User: The target is the putative Se/S carrier protein-like domain-containing protein from Caloramator, possibly just one domain of it.

Target sequence: MNVLITFDSTNFAIQCEAVLKQQGIKGNIMPTPREITKSCGISIKIFHDDLEKVKELIKEGKIKVKRLYKFDENKIFEPIE

Starting nanobody, numbered sequentially along the chain: EVQLVESGGGQVETGGSLRLSCQASGSGFSDYEVAWFRQRPGKEREFVATIDSSGSNPTYGSSVKGRFTISRDNAKSTVYLQMNSLKPEDTAVYYCYAWNDDPESWGQGTQVTVSS

Co-folded model of the target and the binder:
């Protein structure tokens, strides 16, 4: 189970990747899936196990994200919350 | 909407250099951000570099930082990837990818082969 993080801008995506690296969280930059519109063209994939850490970073204002989705090998992206 | 074509791939020895081009056609290229991705044999596509629409803010994947340079020329509707100090691990199909509000334009890819 994975989480996709989408962004309003490339700068937010790159800043997020840098913060995740500082926190020891594995985040892979990937192209935003085509069914997800009105978002920056790059997104970040993390393991679902890291979701609560990412939620903490959002609450602390260390990263700014547009939306979080859960997905698995079927590549069906379901919004979280 | 833009259409993208990559060129400049080929075979090169370890330590060598290549310059890839991503030529865009269609309208509004100067409004698009562009990234390079690559697909190594047996691997998923991985991020290489990205550049914003103005050309001012290049960013690189950790495996290529310091060796590759992304740049753009909006008058020619072209994005470049200068690849220096090439290694066998850089062997891949390289794709350009462009977006503005809605993601969705990929090139067909260009093969880079780095021999030992």
């Amino acid at each position: 189970m994975n989480v996709l993080i989408t962004f309003d801008s490339t700068n937010f995506a790159i800043q997020c990747e840098a913060v995740l690296k500082q926190q020891g969280i594995k985040g892979n930059i990937m192209p935003t899936p085509r069914e997800i519109t009105k978002s920056c063209g790059i997104s970040i994939k993390i393991f679902h196990d890291d979701l609560e850490k990412v939620k903490e970073l959002i609450k602390e204002g260390k990263i700014k994200v547009k939306r979080l989705y859960k997905f698995d090998e079927n590549k069906i992206f379901e919004p979280i919350e | 909407e833009v259409q993208l074509v990559e060129s400049g791939g080929g075979q090169v020895e370890t330590g060598g250099s290549l310059r890839l081009s991503c030529q865009a056609s269609g309208s509004g290229f100067s409004d698009y951000e562009v990234a390079w991705f690559r697909q190594r044999p047996g691997k998923e596509r991985e991020f290489v570099a990205t550049i914003d629409s103005s050309g001012s803010n290049p960013t690189y994947g950790s495996s290529v930082k310091g060796r590759f340079t992304i740049s753009r020329d909006n008058a020619k509707s072209t994005v470049y990837l200068q690849m220096n100090s090439l290694k066998p691990e850089d062997t891949a199909v390289y794709y350009c990818y462009a977006w503005n509000d809605d993601p969705e334009s990929w090139g067909q890819g260009t093969q880079v082969t780095v021999s030992s």

Reply: All structures and outcomes here are computed rather than measured, so real binding may differ.

User: The binder's Y97, in CDR3, lies against target P31 and G41 and hydrogen-bonds to the G41 backbone. What does Y97T do?

Reply: Computed binding drops sharply, and the model cannot place the mutant reliably. Threonine is probably too short to cover that surface or reach the backbone.

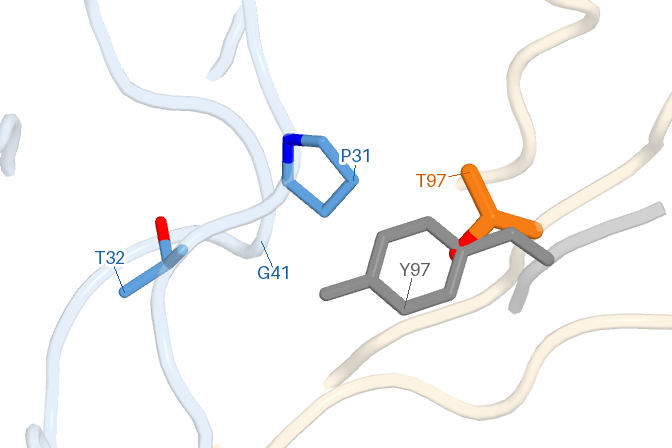
Y97T near target P31, T32 and G41, with the old side chain gray, the new one orange and target residues blue. Each close-up shows one of several predicted models, with close polar atoms joined by dashes; the text goes by what most predictions agree on, which may be fewer bonds.

User: Also in CDR3, D102 hydrogen-bonds to the backbone of target K38, and P103 rests on target T32. How about D102T+P103F?

Reply: This mutant is a poorer predicted binder. Neither new residue stays in touch with the target, and Y97 loses its bond to target G41. Removing proline may loosen the loop, but either replacement could be responsible.

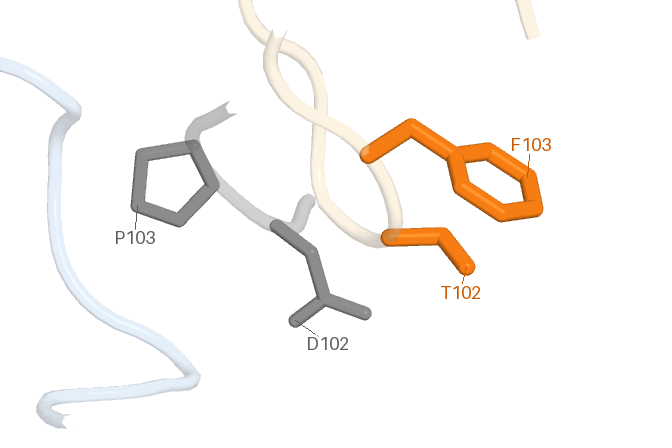
D102T+P103F, with the old binder laid onto the new pose and no target residue close enough to draw.

User: What about Y97K+D102E, replacing the residues that bond to the backbone at target G41 and K38?

Reply: It comes out far behind, with no dependable pose. Losing the ring is a plausible cause, though this pair cannot separate the two effects.

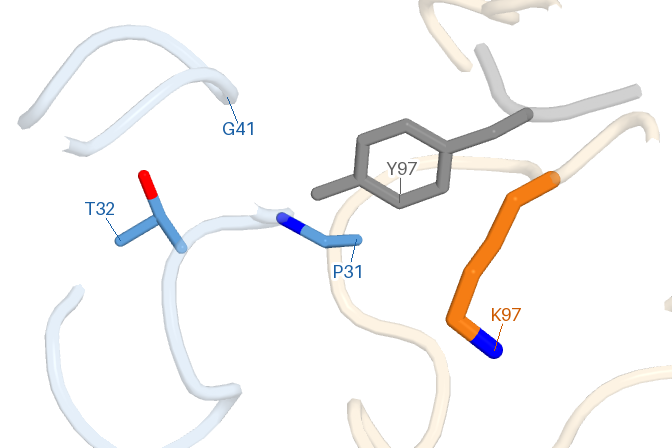
Y97K near target P31, T32 and G41.

User: D52 in CDR2 has no lasting contact, while E104 in CDR3 leans on target R34. What happens with D52I+E104A?

Reply: The pair is expected to help, and it becomes the parent sequence. I52 sits against target T10, while A104 makes no consistent contact. The binder's E33 now nestles against T10 too, W99 hydrogen-bonds to it, and N57 bonds to target N11. Isoleucine may suit the T10 methyl group better than aspartate does, but neither replacement can be credited alone.

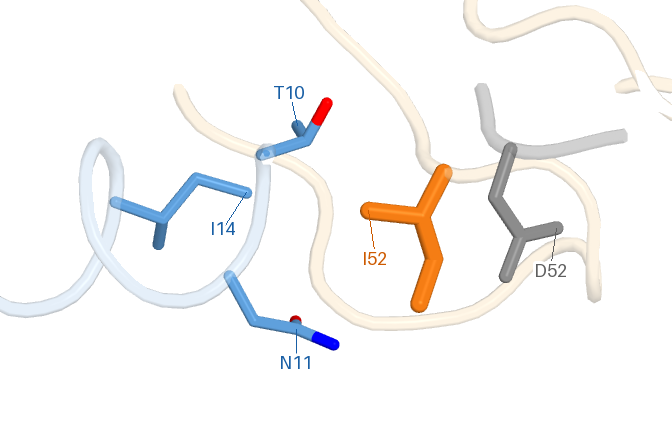
D52I beside target T10, N11 and I14.

User: And Y97G, removing the side chain that meets target P31 and G41?

Reply: That is a much poorer predicted binder. G97 holds no contact and the pose shifts. Framework F37 picks up target I29 and I42, and framework E44 forms a salt bridge with target K45, but E33 slips off target T10. The new contacts apparently cannot replace the tyrosine.

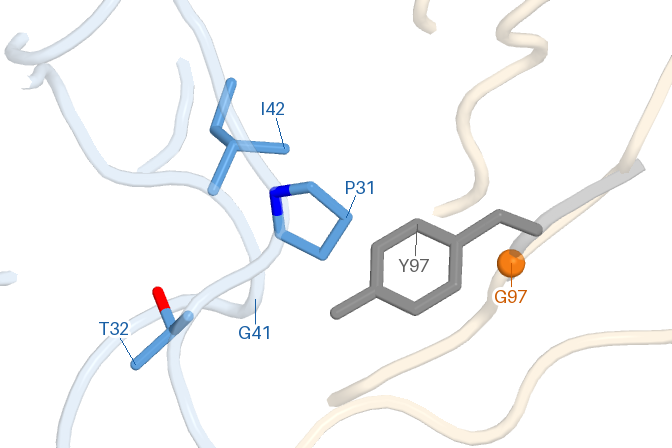
Y97G near target P31, T32, G41 and I42.

User: The binder's I52 touches target T10. How does I52K fare?

Reply: Computed binding goes down. K52 hydrogen-bonds to target N11, but N57 loses its own bond there and W99 loses its hold on target T10. A compact nonpolar group probably fits beside this helix better than a long, charged one.

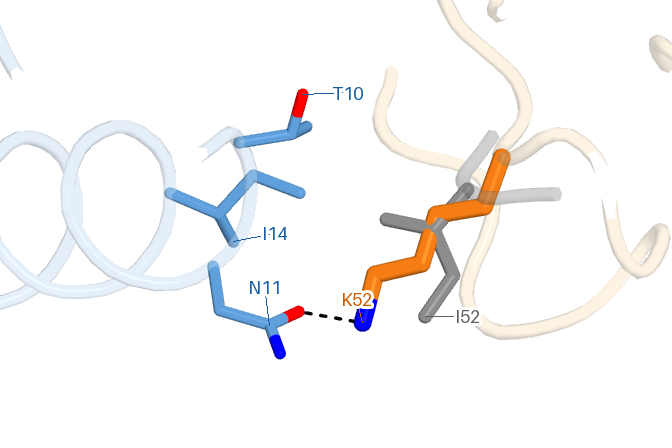
I52K beside target T10, N11 and I14.

User: E33 in CDR1 also rests against target T10. What does E33Q do?

Reply: It is expected to hurt. Q33 still touches T10, but the bond from N57 to target N11 disappears. Since the two side chains have nearly the same shape, the negative charge may matter.

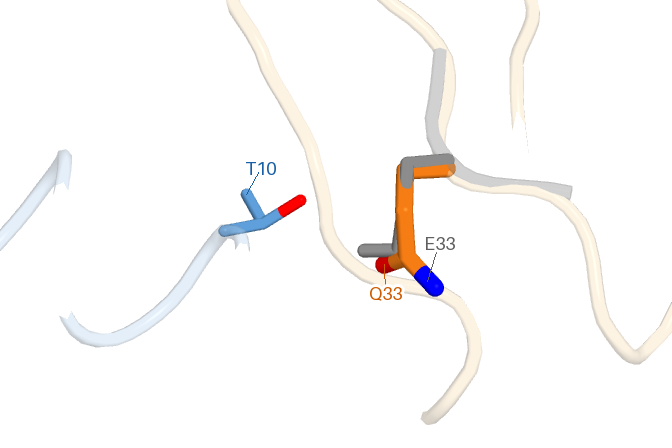
E33Q beside target T10.

User: What about Y97F, where the tyrosine covers target P31 and G41 and bonds to the G41 backbone?

Reply: The mutant falls far behind in the prediction. F97 covers both residues but cannot make the hydrogen bond. Only the hydroxyl is missing, which suggests that this bond is central to the interface.

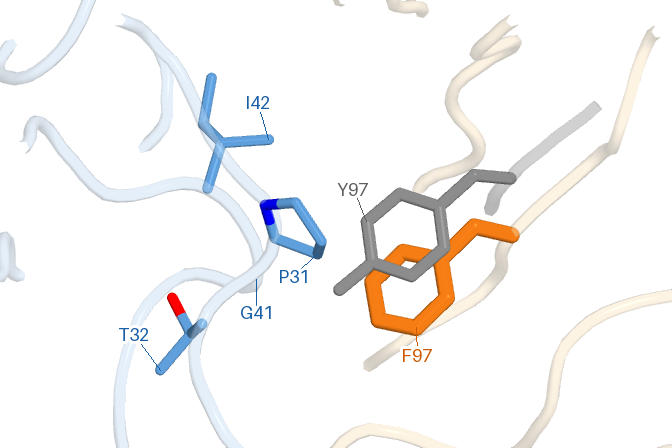
Y97F near target P31, T32, G41 and I42.

User: W99 in CDR3 hydrogen-bonds to target T10 and contacts T10, C40, G41 and I42. How does W99T compare?

Reply: Computed binding falls steeply. T99 still bonds to T10, touches I42 and adds a backbone-to-backbone bond with G41. However, it no longer lies across T10, C40 and G41, and N57 releases target N11, although F37 gains target I42. The broad tryptophan surface seems worth more than the extra bond.

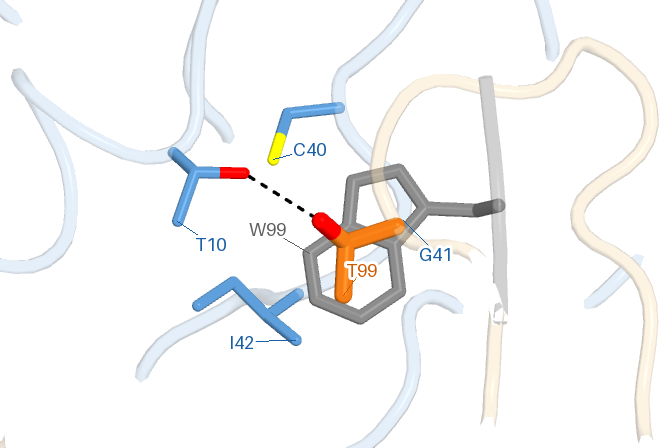
W99T among target T10, C40, G41 and I42.

User: T59 in CDR2 only grazes target I14, E17 and I29. What does T59D do?

Reply: It is expected to hurt badly, and the model finds no convincing pose. Aspartate would put a negative charge near two nonpolar residues and the acidic E17, probably a poor match for all of them.

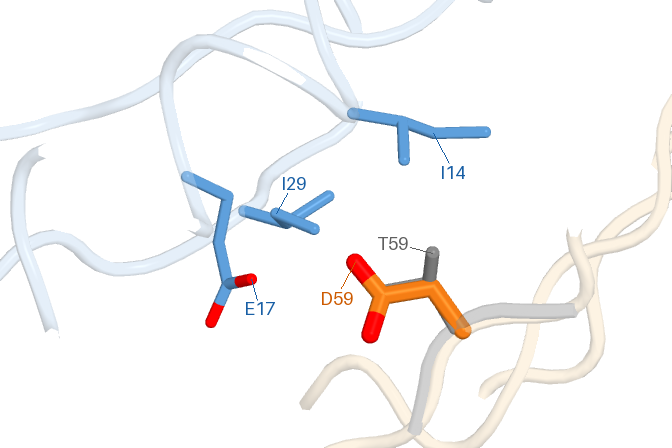
T59D laid onto the earlier design's pose, near target I14, E17 and I29.

User: And T59A, at that same lightly touching position?

Reply: This one comes out ahead and is the new parent sequence. A59 settles against target I14 and I52 gains target N11, although W99 loses its hydrogen bond to target T10. A small nonpolar side chain probably lets CDR2 fit the helix more snugly.

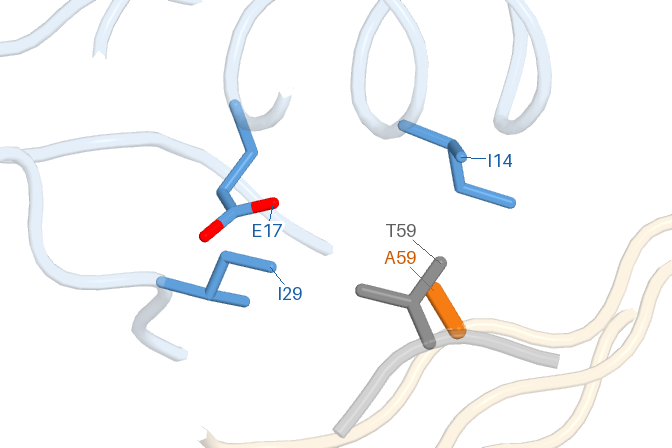
T59A near target I14, E17 and I29.

User: Nearby in CDR2, T50 lies against target I14. What about T50R?

Reply: The result is a far poorer predicted binder. R50 touches target T10 and bonds to N11, and E44 pairs with target K45. Meanwhile I52 loses T10 and N11, and W99 loses target C40. The long arginine seems to crowd out its neighbors.

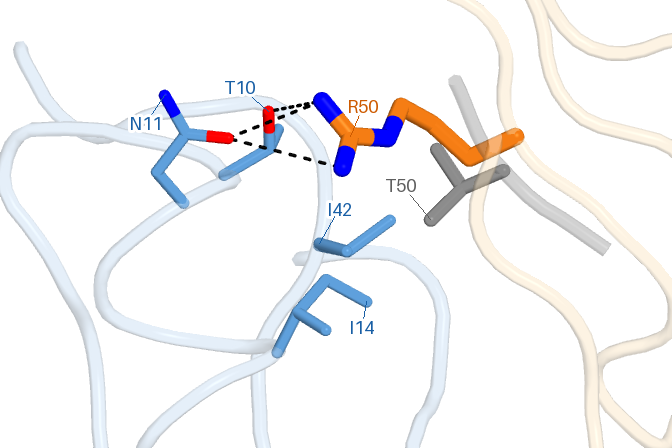
T50R among target T10, N11, I14 and I42.

User: The binder's E33 now touches and hydrogen-bonds to target T10, and A59 meets target I14. How does E33L+A59S do?

Reply: Computed binding goes down a long way. L33 contacts target T10 and I42 without the hydrogen bond. S59 bonds to target E17, and D102 to the target K38 backbone, but T50 leaves I14, and both I52 and N57 leave target N11. Losing the acid or making position 59 polar could each disturb the fit along the helix.

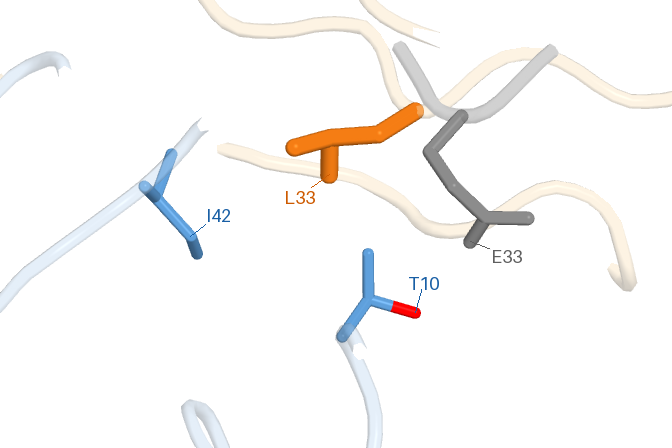
E33L beside target T10 and I42.

User: What does Y97L do in place of the tyrosine at target P31 and G41?

Reply: It lands well behind the parent sequence in the prediction. L97 keeps P31 but loses both the contact and the bond with G41. Nonpolar bulk alone appears insufficient.

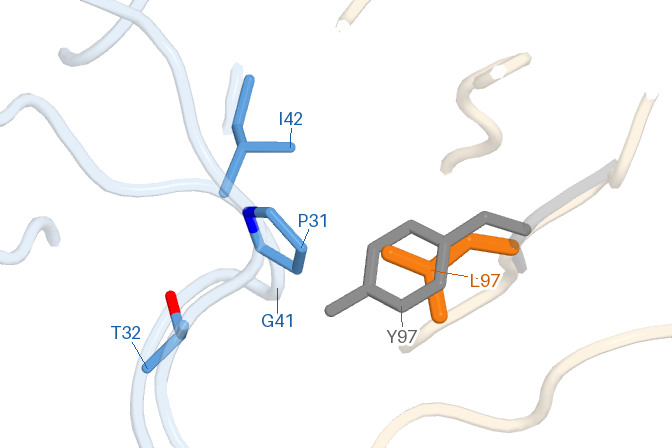
Y97L near target P31, T32, G41 and I42.

User: And Y97K by itself, at that same P31 and G41 site?

Reply: Predicted binding is much weaker, with no trustworthy pose. Lysine can donate a hydrogen bond, but it is flexible, charged and lacks a flat face for the proline. This replacement could therefore account for the earlier Y97K+D102E result without D102E.

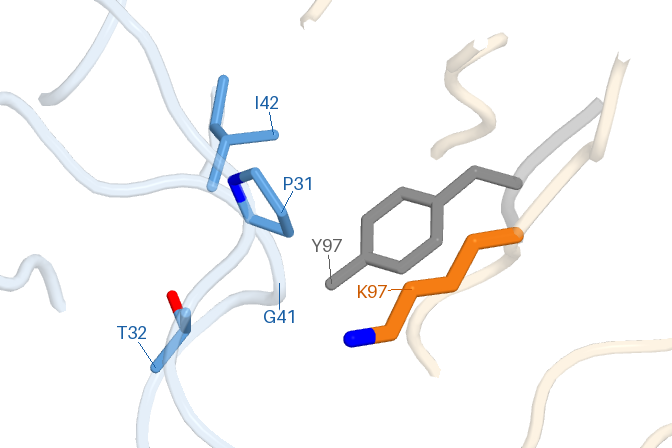
Y97K near target P31, T32, G41 and I42.

User: How about E33D, where the glutamate touches and bonds to target T10?

Reply: It is a better predicted binder and takes over as the parent sequence. D33 keeps both interactions, and W99 regains its hydrogen bond to T10. The shorter side chain retains the charge and may leave the tryptophan a better approach.

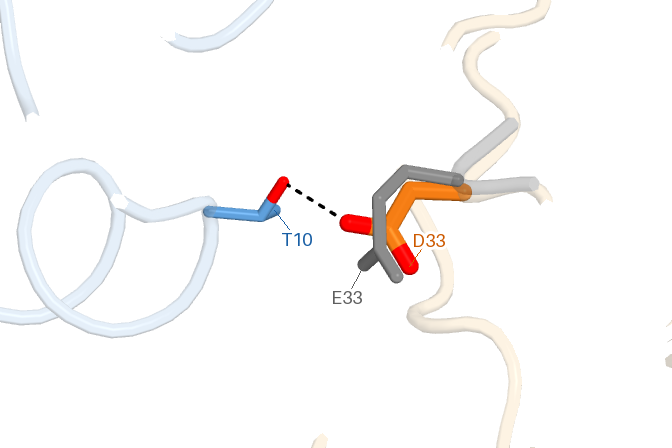
E33D beside target T10.

User: A59 meets target I14, and Y97 holds target P31 and G41. What happens with A59P+Y97A?

Reply: The pair is expected to hurt greatly. P59 still touches I14, but A97 has no stable contact, and I52 and N57 lose target N11. Given the other mutants at 97, the missing tyrosine is the likely cause, leaving the effect of proline unknown.

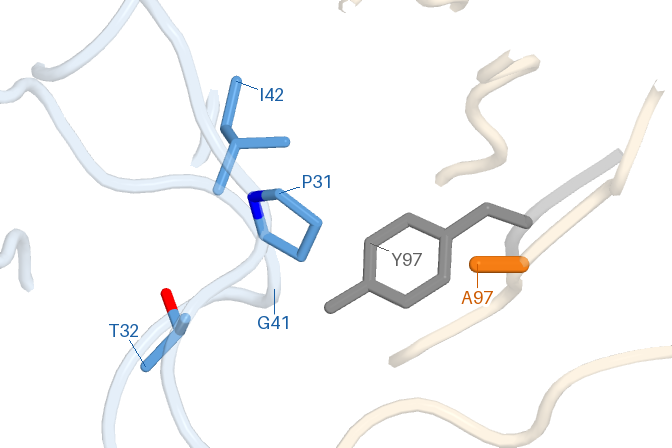
Y97A near target P31, T32, G41 and I42.

User: The binder's I52 contacts target T10 and N11. What does I52V do?

Reply: Computed binding is essentially unchanged, so the parent sequence keeps isoleucine. V52 retains T10 but not N11, suggesting that the T10 contact is the more useful one.

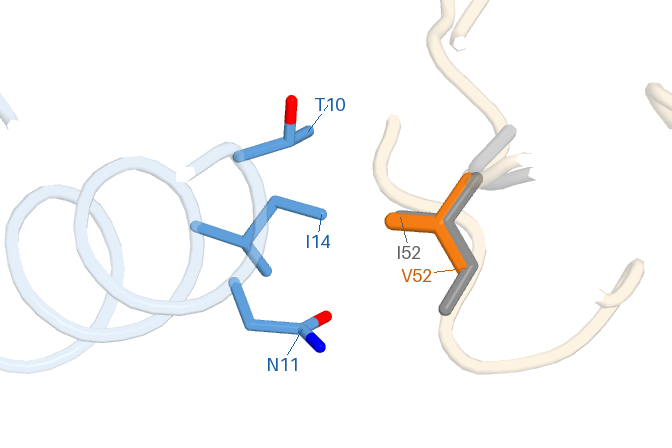
I52V beside target T10, N11 and I14.

User: Which design is best overall, and what does this target want from a binder?

Reply: The best carries E33D+D52I+T59A+E104A. It is a far better predicted binder than the start, and its interface is modelled with confidence.

Final sequence: EVQLVESGGGQVETGGSLRLSCQASGSGFSDYDVAWFRQRPGKEREFVATIISSGSNPAYGSSVKGRFTISRDNAKSTVYLQMNSLKPEDTAVYYCYAWNDDPASWGQGTQVTVSS

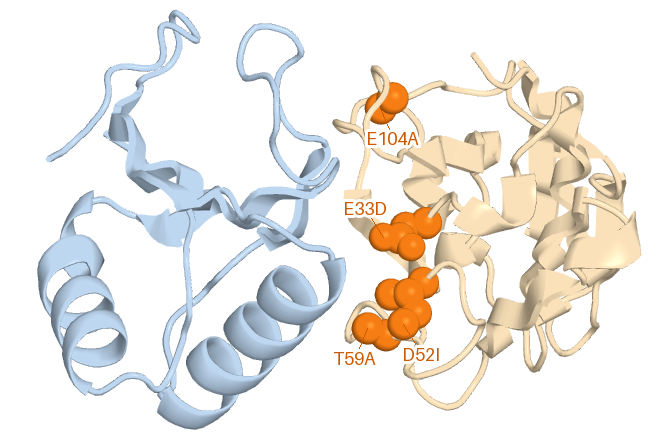
The whole final complex, with the target pale blue, the binder pale orange and side chains that differ from the start as orange spheres.

The predictions favor two aromatic anchors in CDR3. Position 97 needs tyrosine, with its ring against target P31 and G41 and its hydroxyl available to the G41 backbone. Position 99 favors tryptophan, spanning target T10, C40, G41 and I42. Framework F37, F47 and W106 cover the target strand from I29 to P31, though they are never varied. A104 ends up bonding to target R34 through its backbone, which requires no acidic side chain.

Along the target helix bearing T10, N11 and I14, the predictions favor compact residues: aspartate at binder position 33, threonine over arginine at 50, isoleucine or valine at 52, and alanine at 59, with N57 bonding to N11.

They argue against replacing either anchor, removing the acid at 33, putting long positive side chains at 50 or 52, adding a negative charge at 59, or making the D102T+P103F pair. A new hydrogen bond or salt bridge is not expected to pay off when it costs the close fit around it.